Q: The target is an autophagy-related protein from Steinernema, possibly just one domain of it: MQRVSVFQWEHSLKERLADAEHILTESSGERVPVVVERVSQSNLQPIIRKNHAIPVHWNFMTFIMFVRKWLRLKPEESLVCIVNETIPSMTTTMGEIYKSHKQEDKFVYFHYCEENVFG

The starting binder is a nanobody, numbered sequentially along its chain: QVQLQESGGGLVQAGGSLRLSCAASERTLIPYSMGWFRQAPGREREFLAQIDSNGSKIYYAESVKDRTTISRDNAKNTVYLEMNNLNADDTGIYFCAAEREDGDDDEEDRNYWGQGTQVTVSS

Predicted structure:
């Protein structure tokens, strides 16, 4: 766990657990709790609401396209989304990522940036 | 409850240094990890530095790690931030925050934030 999460500092463990449990319960497990945060060196737009309920069956490519749309990125603008300092395969499902990387608060945490910031 | 108050903000010339303090009242900071954050106009709040309850684990944001120091004095119930070689991008509101390392009590399960202190870097 190399990156510090502003979401974790803004919300206590108890609050984060309650939010994640609510997402899982309301979706009957069809959506997974996700936090999306910008890497501090990035010049990309911030995503104001960091917590999201993401369909479990989306693959990572679909999730990337969702984030690109949210950020209003042009086709030539790069985007990297990182979980636990790794980049999942584009075909890995969000459910698989969640199972492998969820934290004690039952959220999985992605950080995003431009490709040249990551490298 | 923990009440946090930042001080040491104001106008600073580019190339200068910023030295902030965050004092706690009502409760001791000993069981808390402490963090410093800032928010520039039109930007999201960003992490700068974190120090655990006994001072043994310190983390810095990569963007500022070469010019930033966090420290704490548990006897004075205070955490400090020093940042050197300031530029215009360092302008913003600086916040300290406390996170309980073991939260079994309703009040101790809460994270606490100061109201922030303005730092303005001029050329």
């Amino acid at each position: 766990m190399q990156r510090v999460s502003v979401f974790q500092w803004e919300h206590s463990l108890k609050e984060r657990l309650a939010d994640a449990e609510h997402i899982l319960t309301e979706s009957s497990g069809e959506r997974v709790p996700v936090v999306v945060e910008r890497v501090s060196q990035s010049n990309l737009q911030p995503i104001i609401r960091k917590n999201h309920a993401i369909p479990v069956h989306w693959n990572f490519m679909t999730f990337i396209m969702f984030v690109r749309k949210w950020l209003r990125l042009k086709p030539e603008e790069s985007l990297v989304c990182i979980v636990n300092e790794t980049i999942p395969s584009m075909t890995t499902t969000m459910g698989e990522i969640y199972k492998s990387h969820k934290q004690e608060d039952k959220f999985v945490y992605f950080h995003y940036c431009e490709e040249n910031v990551f490298g | 409850q923990v009440q946090l108050q930042e001080s040491g903000g104001g106008l600073v010339q580019a190339g200068g240094s910023l030295r902030l303090s965050c004092a706690a009242s009502e409760r001791t900071l000993i069981p808390y990890s402490m963090g410093w954050f800032r928010q520039a106009p039109g930007r999201e709040r960003e992490f700068l530095a974190q120090i655990d309850s006994n001072g043994s684990k310190i983390y810095y944001a990569e963007s500022v790690k070469d010019r930033t120091t966090i420290s704490r004095d548990n006897a004075k119930n205070t955490v400090y931030l020093e940042m050197n070689n300031l530029n215009a991008d360092d302008t913003g509101i600086y916040f300290c925050a406390a996170e309980r390392e073991d939260g079994d009590d309703d009040e101790e399960d809460r994270n606490y934030w100061g109201q922030g202190t303005q730092v303005t870097v001029s050329s």

Where do they meet?

A: Mainly at a helical stretch near the target's N-terminus. The target's Trp9 lies against the binder's Phe37, Gln50, Ala97, Glu99 and Trp113, and the binder's Asn111 and Trp113 hydrogen-bond to the backbone there. Elsewhere, the binder's Phe47 meets the target's Val4, while its Glu44 and Arg45 form salt bridges with the target's Arg38 and Glu10, respectively. All structures and outcomes here are computed, not measured.

Q: Take the starting design as the baseline, meaning the best so far. True or false: G103P would boost the binder's predicted affinity for the target.

A: False; predicted affinity drops sharply. The binder's Gly103, in CDR3, has no lasting contact with the target, yet the proline mutant cannot be placed with confidence. Contacts don't explain this. The loop may need a backbone shape that glycine allows and proline's ring forbids.

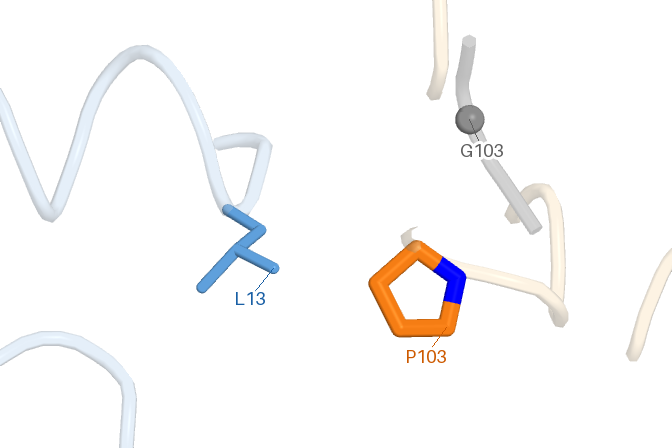
G103P near the target's Leu13, overlaid on the baseline pose, with the old side chain gray, the new one orange and target residues blue. Each close-up shows one of several predicted models, with close polar atoms joined by dashes; the text goes by what most predictions agree on, which may be fewer bonds.

Q: What is your verdict on G35V: a help, a hindrance, or neither for predicted binding?

A: A major hindrance. The binder's Gly35, in CDR1, only grazes the target's Trp9, and with valine no reliable complex emerges. Glycine has no side chain, so it may leave room that the tryptophan's ring needs.

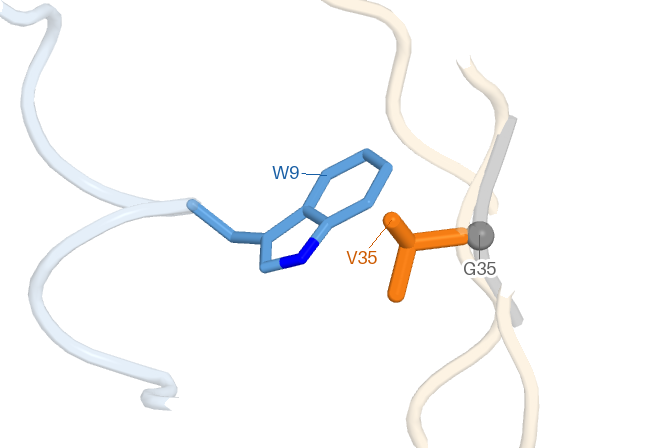
G35V overlaid on the baseline pose, with the target's Trp9.

Q: Would A97I be a gain or a loss for predicted binding?

A: A large loss. The binder's Ala97, in CDR3, rests its methyl group against the target's Trp9. Isoleucine is also hydrophobic, but leaves the binding mode uncertain, which suggests that its bulk doesn't fit.

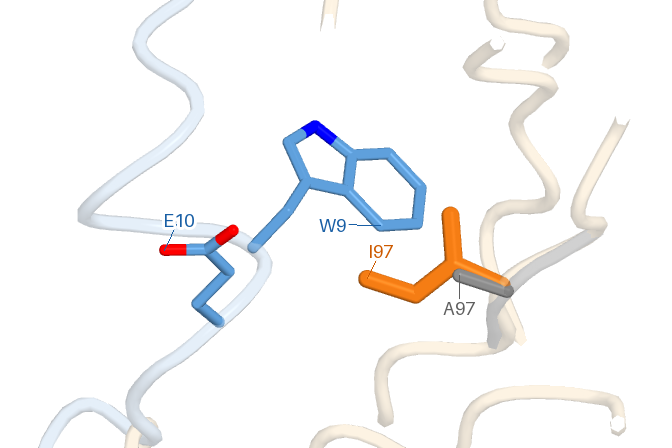
A97I superimposed on the baseline pose, beside the target's Trp9 and Glu10.

Q: Would ordering A97R give me a better binder than I have now?

A: No, a much worse one, by prediction. In place of alanine's contact with the target's Trp9, there is no dependable arrangement at all. Arginine can stack on aromatic rings and pair with acids such as the target's Glu10, but here it probably lacks the space.

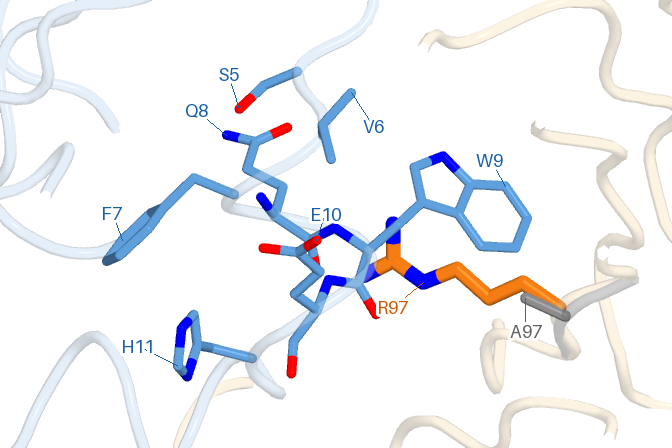
A97R laid onto the baseline pose, with the target's Ser5 through His11.

Q: Is E99W predicted to be harmful or helpful?

A: Very harmful, apparently. The binder's Glu99, in CDR3, lies against the target's Trp9, whereas the mutant finds no convincing placement. A broad, rigid ring may be unable to settle where a slender, flexible side chain does.

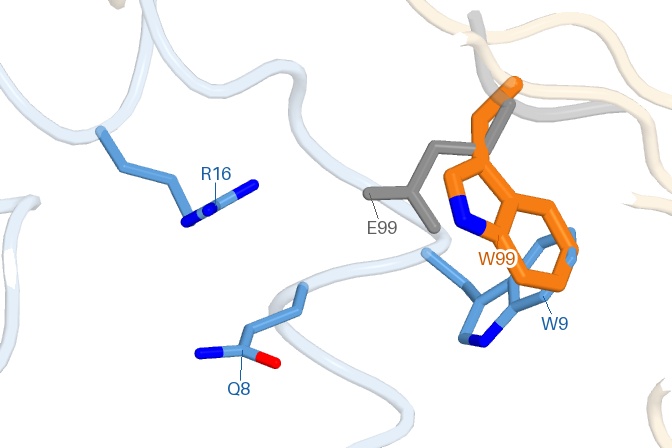
E99W overlaid on the baseline pose, near the target's Gln8, Trp9 and Arg16.

Q: True or false: S33N would raise predicted affinity.

A: True, predicted affinity goes up, and this mutant becomes the baseline. The binder's residue 33, in CDR1, only brushes the target's Trp9 as either serine or asparagine, so contacts don't account for the gain. The slightly larger amide may suit the edge of the site or steady the loop.

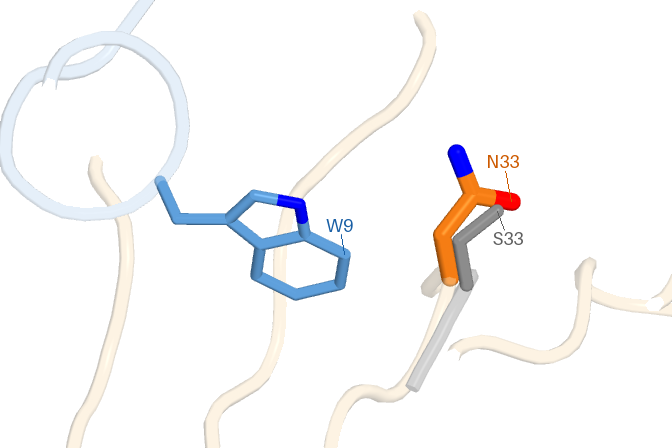
S33N beside the target's Trp9.

Q: Your verdict on N111D: a help, a hindrance, or neither?

A: A severe hindrance to predicted binding. The binder's Asn111, in CDR3, hydrogen-bonds to the backbone of the target's Gln8 and Trp9, and with aspartate the complex becomes uncertain. Aspartate has nearly the same shape, but its charged side chain cannot donate a hydrogen bond to a backbone carbonyl. That ability is probably what matters.

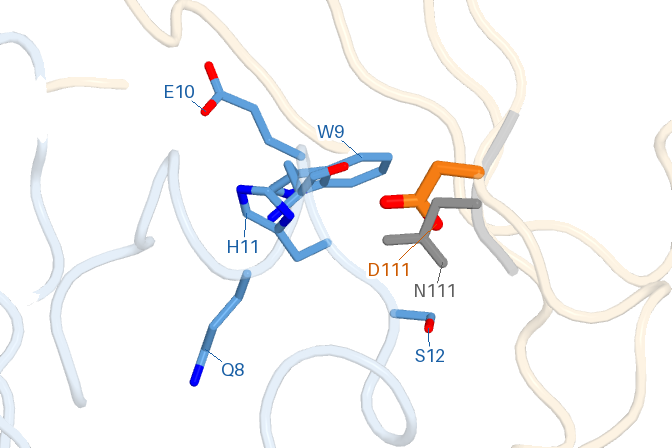
N111D with the target's Gln8 through Ser12.

Q: Would N111G be a gain or a loss?

A: A large predicted loss. Glycine removes the amide that reaches the backbone of the target's Gln8 and Trp9, and again no trustworthy complex forms. Since glycine adds neither charge nor bulk, the two mutants together point to a need for the amide itself.

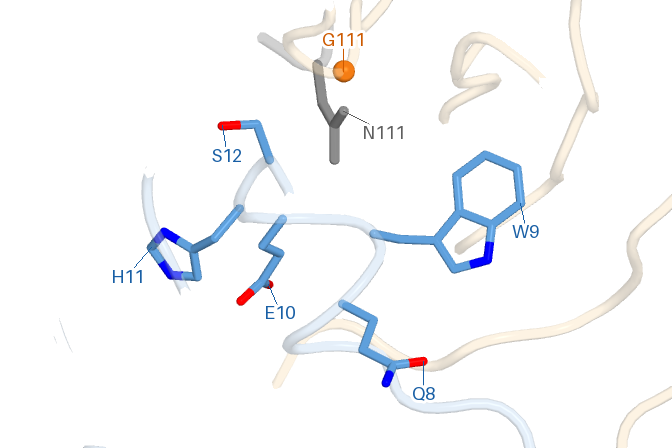
N111G alongside the target's Gln8 through Ser12.

Q: Would ordering Q50N get me a better binder?

A: No, it is expected to be far worse. The binder's Gln50, in CDR2, both leans on the target's Trp9 and hydrogen-bonds to it. Asparagine keeps the touch but loses the bond, and the binder shifts on the target. Being one carbon shorter, it likely cannot reach as well.

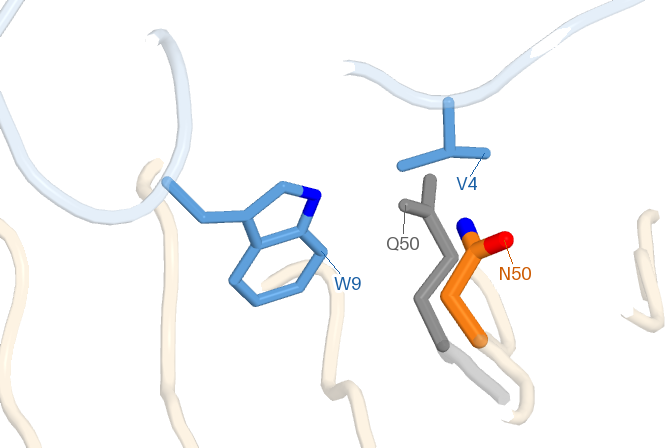
Q50N with the target's Val4 and Trp9.

Q: Is A97V harmful or helpful?

A: Very harmful, according to the prediction. Valine is only a modest step up from the alanine that meets the target's Trp9, yet it too leaves the binder without a credible placement. Alongside isoleucine and arginine, it suggests there is room for little more than a methyl group.

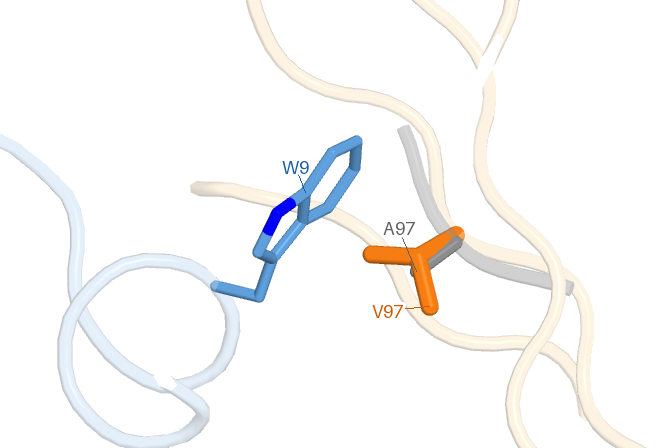
A97V next to the target's Trp9.

Q: True or false: A98G would boost predicted affinity.

A: False; predicted affinity stays about level, and the baseline stands. The binder's residue 98, in CDR3, has only glancing contact with the target's Trp9 before and after. The hydrogen bond from the binder's Gln50 to Trp9 disappears at no evident cost, so losing that bond may not be the whole explanation for Q50N.

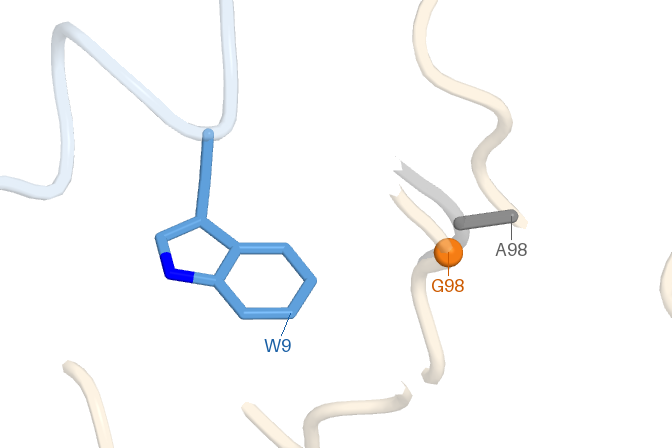
A98G near the target's Trp9.

Q: How would you judge E99K: a help, a hindrance, or neither?

A: A help to predicted binding, and it joins S33N in the baseline. Lysine lies against the target's Trp9 as glutamate did, and the binder's Asn111 gains a hydrogen bond to the backbone of the target's His11. Unlike tryptophan, lysine stays slender and flexible. Its positive charge may also suit the aromatic ring or ease repulsion within the very acidic CDR3.

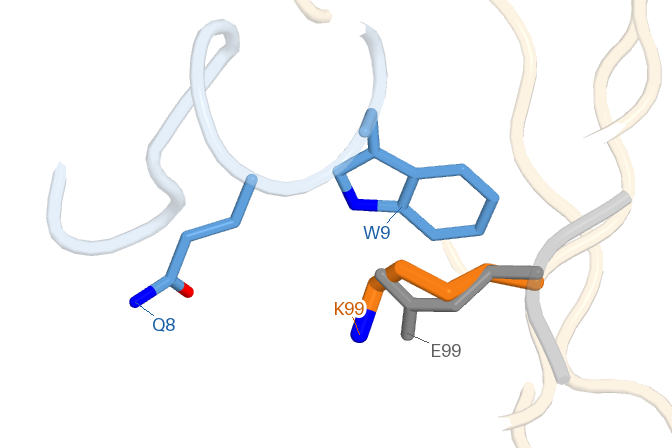
E99K with the target's Gln8 and Trp9.

Q: Would G35L be a gain or a loss?

A: A heavy loss in predicted binding. Glycine just skims the target's Trp9, while leucine leaves the complex unresolved. Leucine branches farther from the backbone than valine and is no remedy, so added volume looks like the problem.

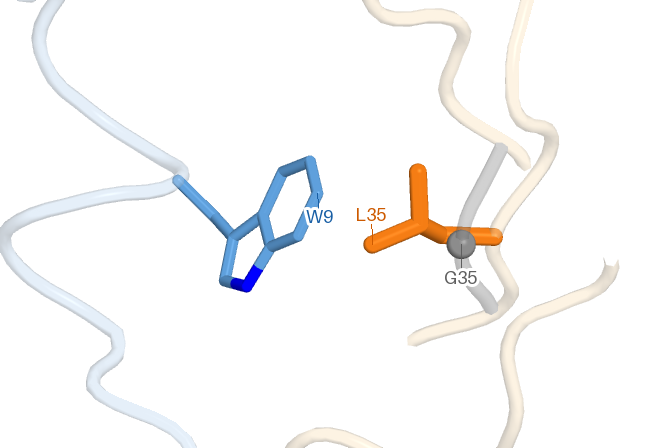
G35L superimposed on the baseline pose, with the target's Trp9.

Q: Would ordering M34V give me a better binder than I have now?

A: Yes, a better predicted binder, so the baseline now carries S33N+M34V+E99K. The binder's residue 34, in CDR1, makes only slight contact with the target's Trp9 either way, and the bond from the binder's Asn111 to the target's His11 is lost again. Contacts don't explain the gain. This position usually faces a nanobody's core, so valine may subtly adjust its neighbours.

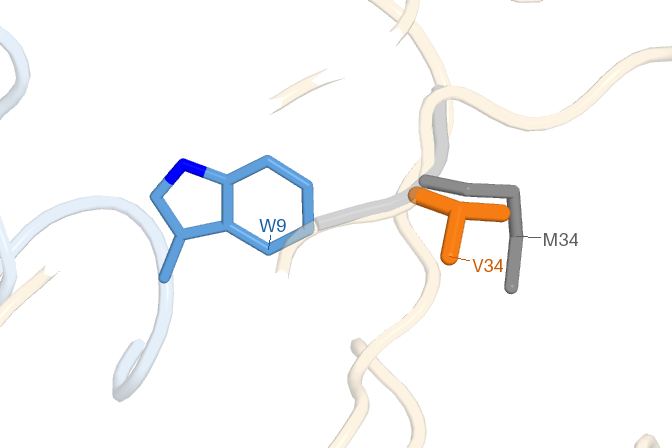
M34V near the target's Trp9.

Q: Is G35W harmful or helpful?

A: Very harmful to predicted binding. Glycine's faint contact with the target's Trp9 gives way to a complex that cannot be modelled with confidence. As with valine and leucine, the new side chain probably takes space the target needs.

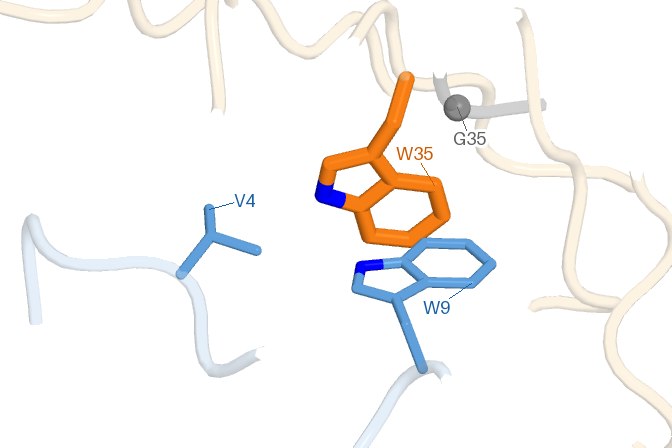
G35W laid onto the baseline pose, with the target's Val4 and Trp9.

Q: True or false: R110T would improve predicted affinity.

A: False; predicted affinity stays roughly level, and the baseline keeps arginine. The binder's residue 110, in CDR3, merely grazes the target's Ser12 in both forms. Its length and charge seem to matter little.

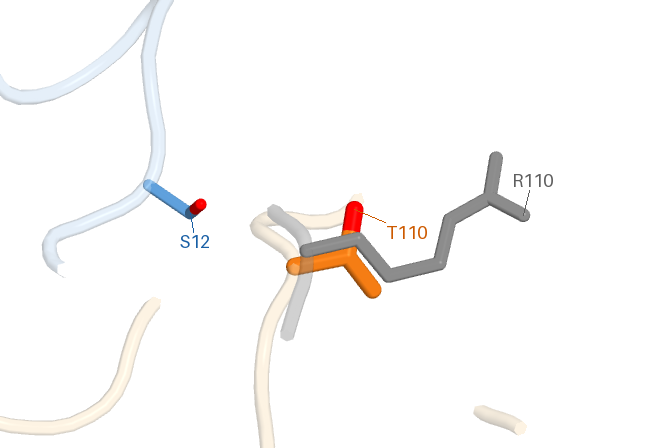
R110T beside the target's Ser12.

Q: Which design comes out best overall?

A: S33N+M34V+E99K, predicted to bind far better than the start, with a confidently modelled interface: QVQLQESGGGLVQAGGSLRLSCAASERTLIPYNVGWFRQAPGREREFLAQIDSNGSKIYYAESVKDRTTISRDNAKNTVYLEMNNLNADDTGIYFCAAKREDGDDDEEDRNYWGQGTQVTVSS

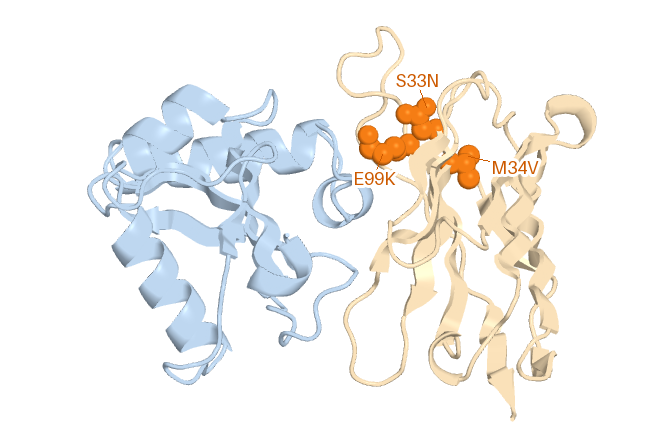
The whole final complex, with the target pale blue, the binder pale orange and side chains that differ from the start as orange spheres.

Q: So what does this target want from a binder?

A: The predictions favor a close-fitting pocket for the target's Trp9. In the final design, the binder's Asn33, Phe37, Gln50, Ala97, Lys99 and Trp113 line it. They favor glycine at binder position 35, alanine at 97, glutamine's reach at 50 and a flexible lysine at 99. Asparagine beats serine at 33 and valine beats methionine at 34, for less clear reasons. At 111 they favor a neutral amide that bonds to the backbone of the target's Gln8 and Trp9.

Around that pocket, the binder's aromatic Phe37, Phe47 and Tyr59 cover the target's Val6 and Val4. The binder's acidic Glu44, Asp102 and Asp109 pair with the target's Arg38, Arg16 and Lys14, respectively, though no mutant tests these outer contacts.

The predictions argue against added bulk at binder positions 35 and 97, tryptophan at 99, a shorter side chain at 50, losing the amide at 111, and proline at 103.